Substitutions in a minibinder against a phospholipid transport protein

The starting design was an 86-residue minibinder that laid its first helix and the edge of a β-sheet against its target, the phospholipid transport system transporter-binding protein from Aeromonadales. All structures and binding effects described here were computed, and none is an experimental finding.

Target sequence: MDNLTELTFTTVPKLWKQRDEIFRNSVFDMQNIRKIDAAGAAFLVQWAKTLDNKKIKLLNVSQTAVNLITTYRLNDILEIET

Starting design: MIIRLEARFKGHPVRLEVEVDPSGTAKVVAPTIAAELWEDFFLALIRLAMKAKELAGPIRGPEDLQRLKEKLQRALEEIEAEEEAN

The binder's helix placed L43, I46 and M50 around target W16, with F42 and L45 on neighboring nonpolar surface. Target F9 reached from a loop into a cradle formed by binder V18, A26, V28, L48, A49 and A52. The binder's backbone made hydrogen bonds to target T10 and D37, and its E39 formed a salt bridge with target K49. Each mutant below was built on and compared with the template, meaning the best design up to that point. Substitutions always refer to the binder.

I46K replaced a helix isoleucine that rested against target V12, W16, A42 and Q46. Bearing this substitution, the binder was predicted to bind far less strongly, and the template stayed. No reliable bound arrangement emerged. The likely problem was burial of charge: lysine must give up water to enter this largely nonpolar pocket and receives little in return.

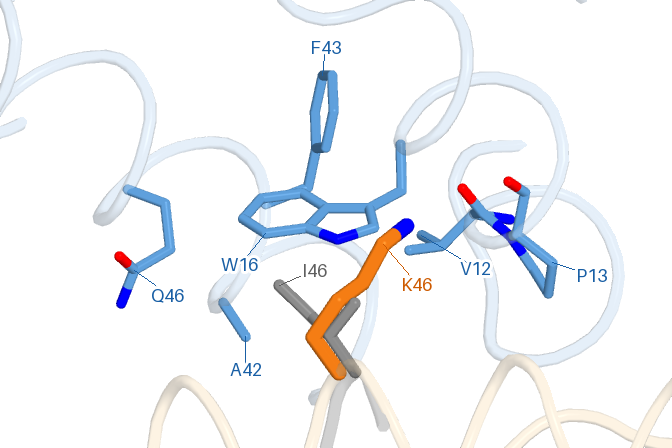
I46K laid onto the template's pose near target V12, W16 and Q46, with the old side chain gray, the new one orange and target residues blue. Dashes in these pictures mark polar contacts in a single prediction; some don't hold up in repeat predictions, and the text doesn't count them.

L43Q/I46F changed the same isoleucine together with binder L43, which leaned on target W16. When the pair was introduced, the modelled complex was much weaker, and the binder could not be placed with confidence. Glutamine may have covered the tryptophan poorly, or phenylalanine may have overfilled the pocket, but their effects could not be separated.

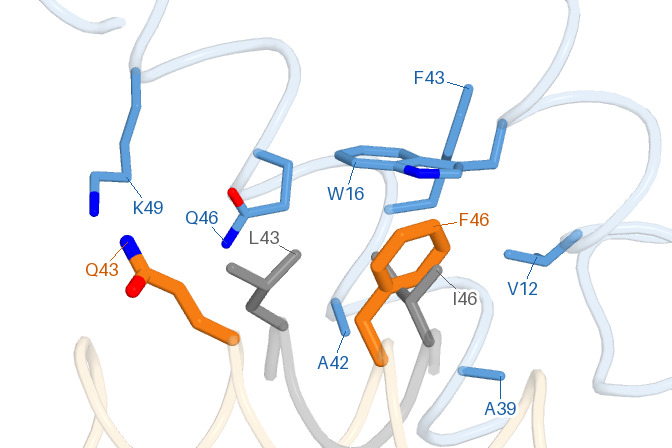
L43Q/I46F beside target V12, W16, F43 and Q46.

A26Y enlarged a loop alanine that touched target F9 and hydrogen-bonded through its backbone to target T10. The predicted effect on affinity was detrimental. Tyrosine kept all of those interactions, so the contacts did not explain the loss, although a large ring might sit awkwardly in this loop.

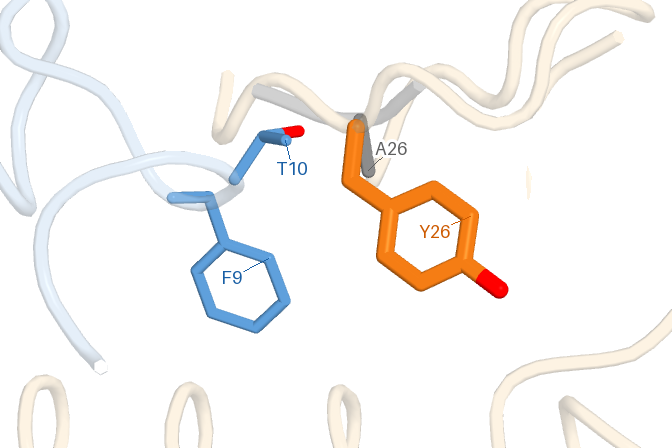
A26Y next to target F9 and T10.

V28K/I46M altered binder I46, in the pocket by target W16, and a third-strand valine that touched target F9 and made a backbone hydrogen bond to target D37. Carrying both, the computed complex appeared less stable than the template. Binder K28 lay against D37, while binder V29 took over the F9 contact and the D37 bond and added a backbone bond to target A38. Binder A26 lost one of its bonds to target T10. Methionine reached target V12 and W16 but no longer A42 or Q46, suggesting a poorer fit, though either substitution could have caused the decline.

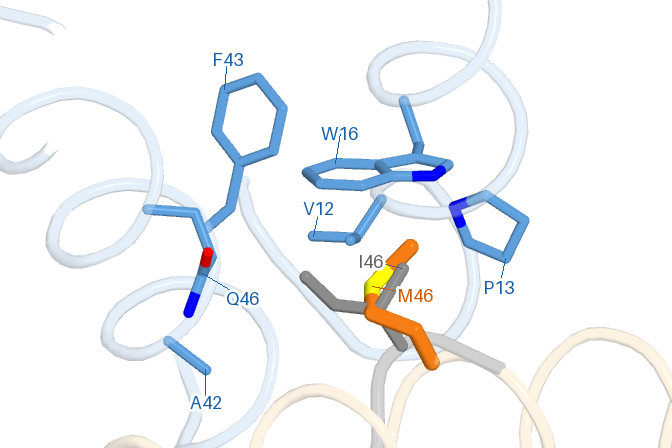
I46M, from V28K/I46M, among target V12, W16, A42 and Q46.

A26Y/E39W combined the loop tyrosine beside target F9 and T10 with replacement of the helix glutamate that paired with target K49. The binding prediction was a large loss, with no dependable placement on the target. Because A26Y alone had cost less, E39W probably added harm, perhaps by exchanging a salt bridge for a bulky ring. The starting design remained the template.

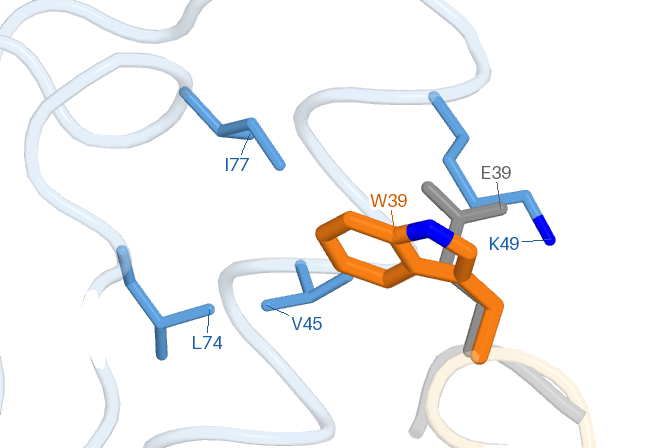
E39W, from A26Y/E39W, near target V45, K49, L74 and I77.

V28S put a small polar residue in place of the strand valine that contacted target F9, A38 and D37. It yielded a binder predicted to grip the target far more firmly, and this became the template. Serine lay against target D37, binder V29 took over the F9 packing and the backbone bond to D37, and the backbone of binder K27 bonded to target T10. Binder A26 gave up one bond to T10, and binder P31 left target Y72. The strand appeared to have settled differently, plausibly because serine suited the polar aspartate and left F9 to the next valine. V28K/I46M had shown a similar shift, but there the long lysine or the methionine may have outweighed any benefit.

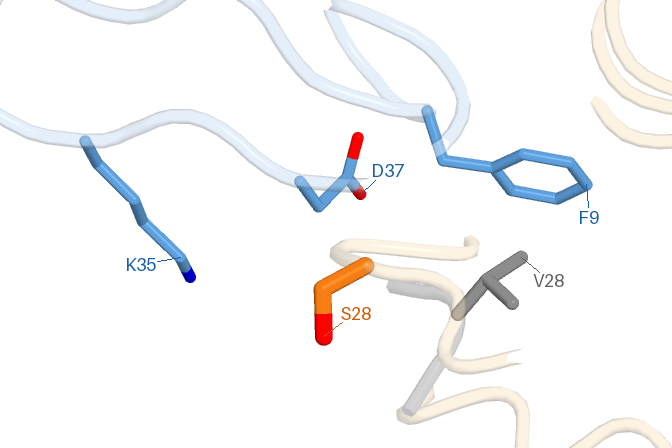
V28S near target F9, K35 and D37, with the previous binder laid onto the new pose.

L48F placed an aromatic ring where a helix leucine helped cradle target F9. With this substitution, the binder was expected to bind less strongly. Phenylalanine still touched F9, but elsewhere binder W38 lost contact with target A38. The extra bulk may have nudged the helix out of position.

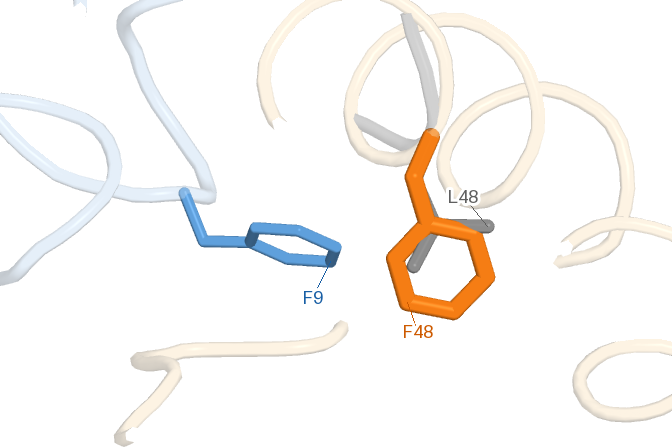
L48F against target F9.

M50R exchanged a helix methionine that lay across target P13, W16 and K17. When arginine was introduced, the predicted complex was much weaker. The new side chain still met P13 and W16 but no longer K17. Its positive charge was probably unwelcome beside that lysine, whose hydrocarbon stem a neutral methionine could cover without repulsion.

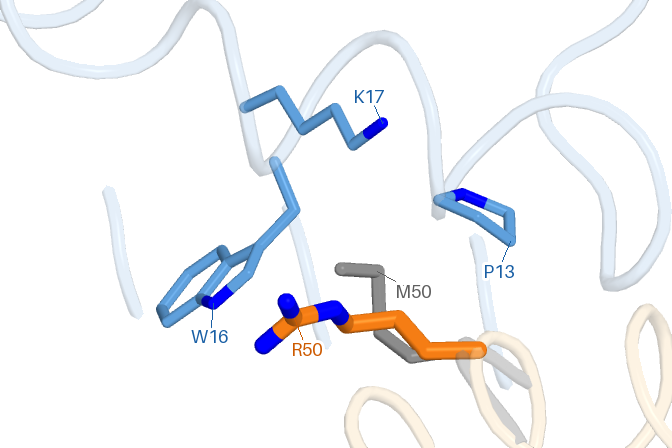
M50R beside target P13, W16 and K17.

A26I/S28I replaced the loop alanine by target F9 and T10 and the serine against target D37. The computed effect on affinity was strongly detrimental, and no trustworthy complex was obtained. Isoleucine at binder position 28 restored a branched, nonpolar side chain like the original valine and may have undone the strand's shift. Crowding at position 26 could also have contributed.

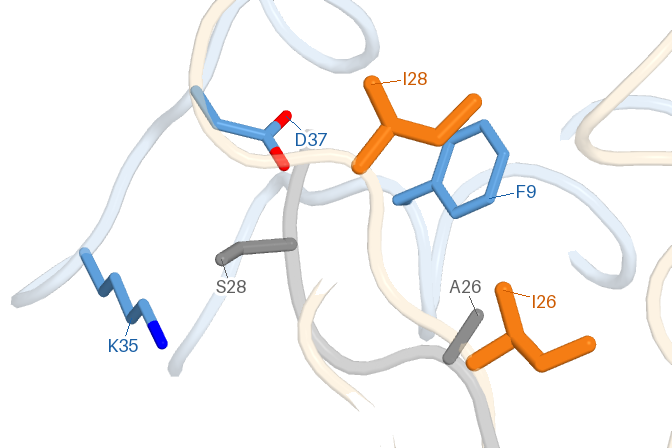
A26I/S28I laid onto the template's pose near target F9, K35 and D37.

L45S shortened a helix leucine that covered target A38 and A39. Carrying L45S, the modelled complex appeared far less stable than the template, and its geometry was uncertain. Alanines offer a low, nonpolar surface that a partner must reach across to meet, and serine was probably too short and too polar for that job.

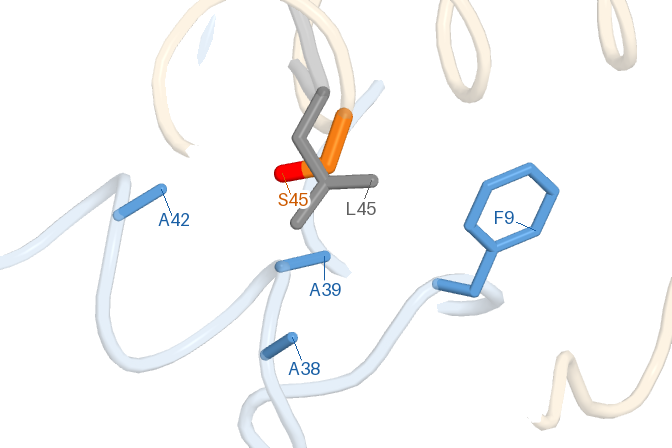
L45S facing target F9, A38, A39 and A42.

F42Q replaced a helix phenylalanine that sat on target A42, V45 and L74. The binding prediction was essentially no change, so the template was retained. Glutamine kept the contacts with target A42 and V45, lost L74 and formed a hydrogen bond to target Q46. Either that bond compensated for the lost packing or the ring had contributed little overall.

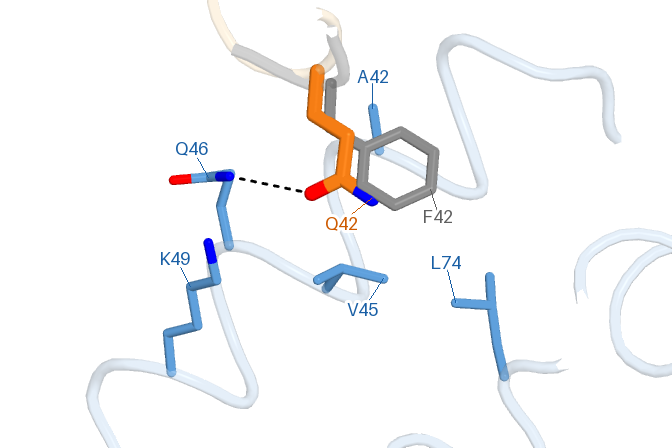
F42Q among target A42, V45, Q46 and L74.

M50W put tryptophan in place of the methionine spanning target P13, W16 and K17. It yielded a binder expected to hold the target much less firmly than the template did. The ring touched P13 and K17 but lost target W16. Taken with M50R, this suggested that the site favored a slim, flexible, neutral chain able to follow the whole surface.

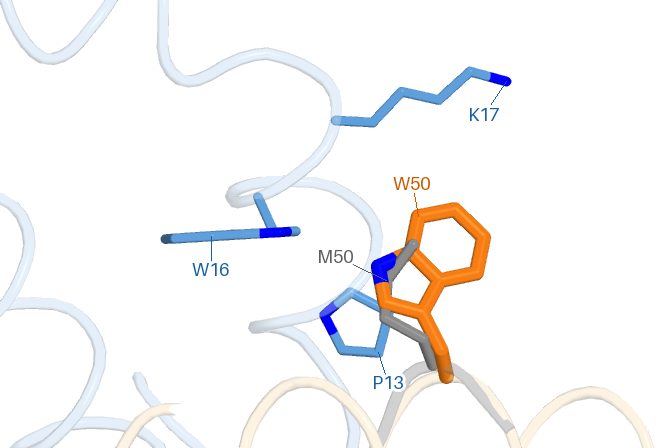
M50W beside target P13, W16 and K17.

K27H/V29Y altered two third-strand residues: the lysine whose backbone bonded to target T10, and the valine that touched target F9 and A39 and bonded to D37. Bearing both substitutions, the binder was predicted to bind far less strongly. Histidine rested on T10 without the hydrogen bond, and tyrosine only grazed target D37, A38 and Y72. The tyrosine was probably too large for the valine's place and unseated the strand, although a cost from histidine could not be excluded.

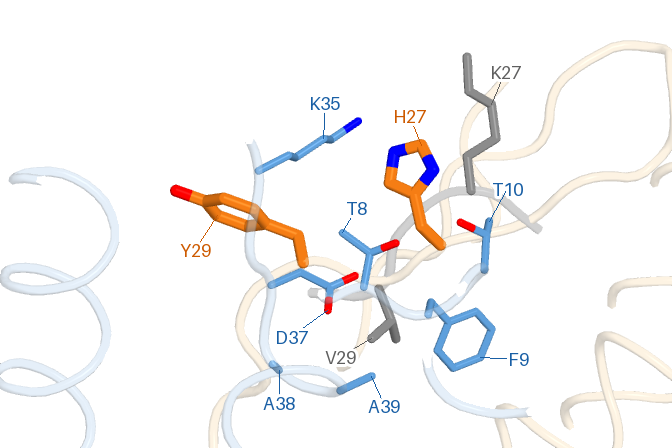
K27H/V29Y near target F9, T10, D37 and A38.

K27N changed only the lysine that was hydrogen-bonded to target T10. When it was introduced, the computed complex was about as tight as before, and the substitution was not kept. Asparagine made the same bond. Since that interaction used the backbone, the choice between these two side chains presumably mattered little.

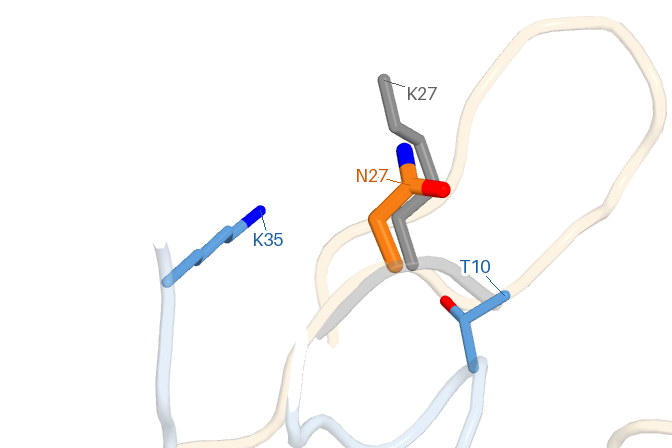
K27N beside target T10 and K35.

F42A cut the phenylalanine on target A42, V45 and L74 back to a methyl group. The expected effect on affinity was beneficial, and F42A joined V28S in the template. Alanine still touched target A42 and V45. Elsewhere, binder V29 gained target A38, binder P31 regained target Y72 and binder A35 met target R73, while binder L45 lost target A39. Removing the ring probably let the surrounding surfaces draw closer, which the longer glutamine would not have allowed to the same degree.

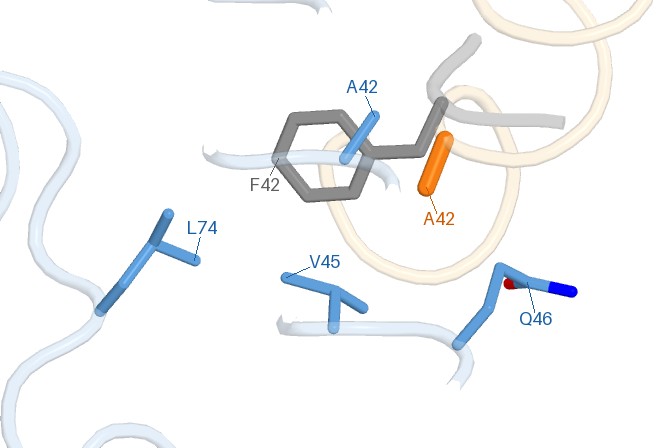
F42A facing target A42, V45, Q46 and L74.

P31V/W38L replaced a third-strand proline on target A38 and Y72 and a helix tryptophan spread over target A38, A41, A42, Y72 and L74. Carrying the pair, the predicted complex appeared more stable than the template, and both were carried forward. Binder V31 kept the A38 contact and made a backbone hydrogen bond to Y72, while binder L38 touched only Y72. Binder E39 and L45 gained target V45 and A39, respectively, and binder S28 left target D37. Valine has the backbone NH that proline lacks, which may have enabled the bond, and leucine may have eased crowding. Neither was tested alone.

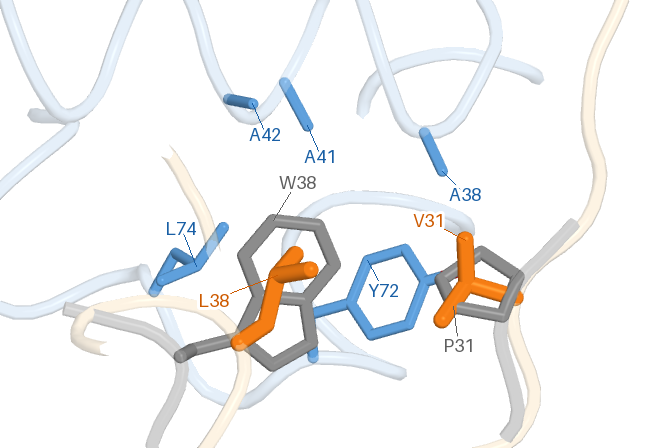
P31V/W38L near target A38, A42, Y72 and L74.

V18L lengthened a second-strand valine in the cradle around target F9. The binding prediction was no appreciable change, and the template stayed. Leucine still touched F9. Binder K53 gained packing and hydrogen bonds with target T10, while binder A26 and K27 lost their bonds to it, so the changes may have roughly cancelled.

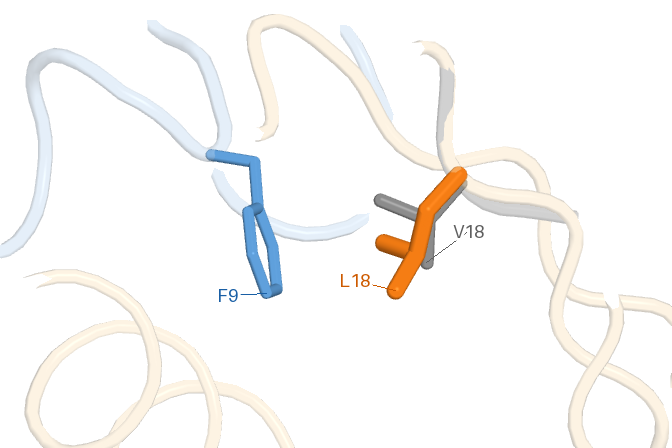
V18L against target F9.

The best design overall carried V28S/P31V/W38L/F42A. It was predicted to bind far better than the starting design, and its interface was modelled with confidence.

Final design: MIIRLEARFKGHPVRLEVEVDPSGTAKSVAVTIAAELLEDFALALIRLAMKAKELAGPIRGPEDLQRLKEKLQRALEEIEAEEEAN

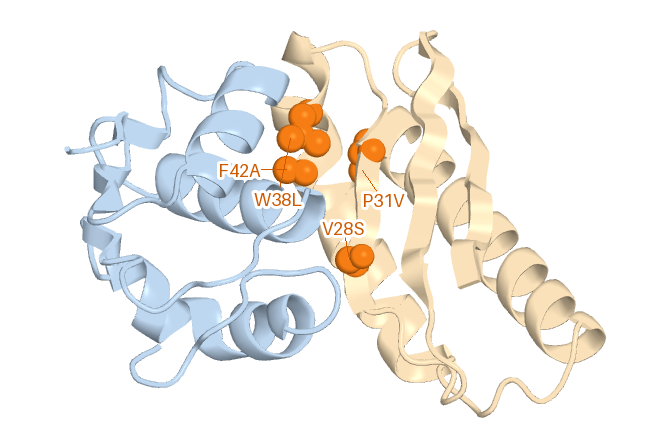
The whole final complex, with the target pale blue, the binder pale orange and the side chains of V28S/P31V/W38L/F42A as orange spheres.

Taken together, the predictions favored medium-sized nonpolar side chains along the binder's helix: I46 in the pocket by target V12 and W16, M50 across target P13, W16 and K17, and L45 over target A38 and A39. Positive charge at binder position 46 or 50, tryptophan at 50 and serine at 45 were all to be avoided. Around target F9, the models preferred binder A26, V29 and L48 to mutants with aromatic rings there, while position 18 accepted valine or leucine.

Along the sheet edge, the predictions favored backbone hydrogen bonds to target T10, D37 and Y72, with a small polar serine at binder position 28, valines at 29 and 31, and either lysine or asparagine at 27. Facing target V45, Y72 and L74, they favored less bulk: alanine at binder position 42, leucine at 38 when paired with V31, and probably glutamate over tryptophan at 39. In the models, this target was best served by a binder that filled its nonpolar patches snugly and kept large rings from holding the backbone away.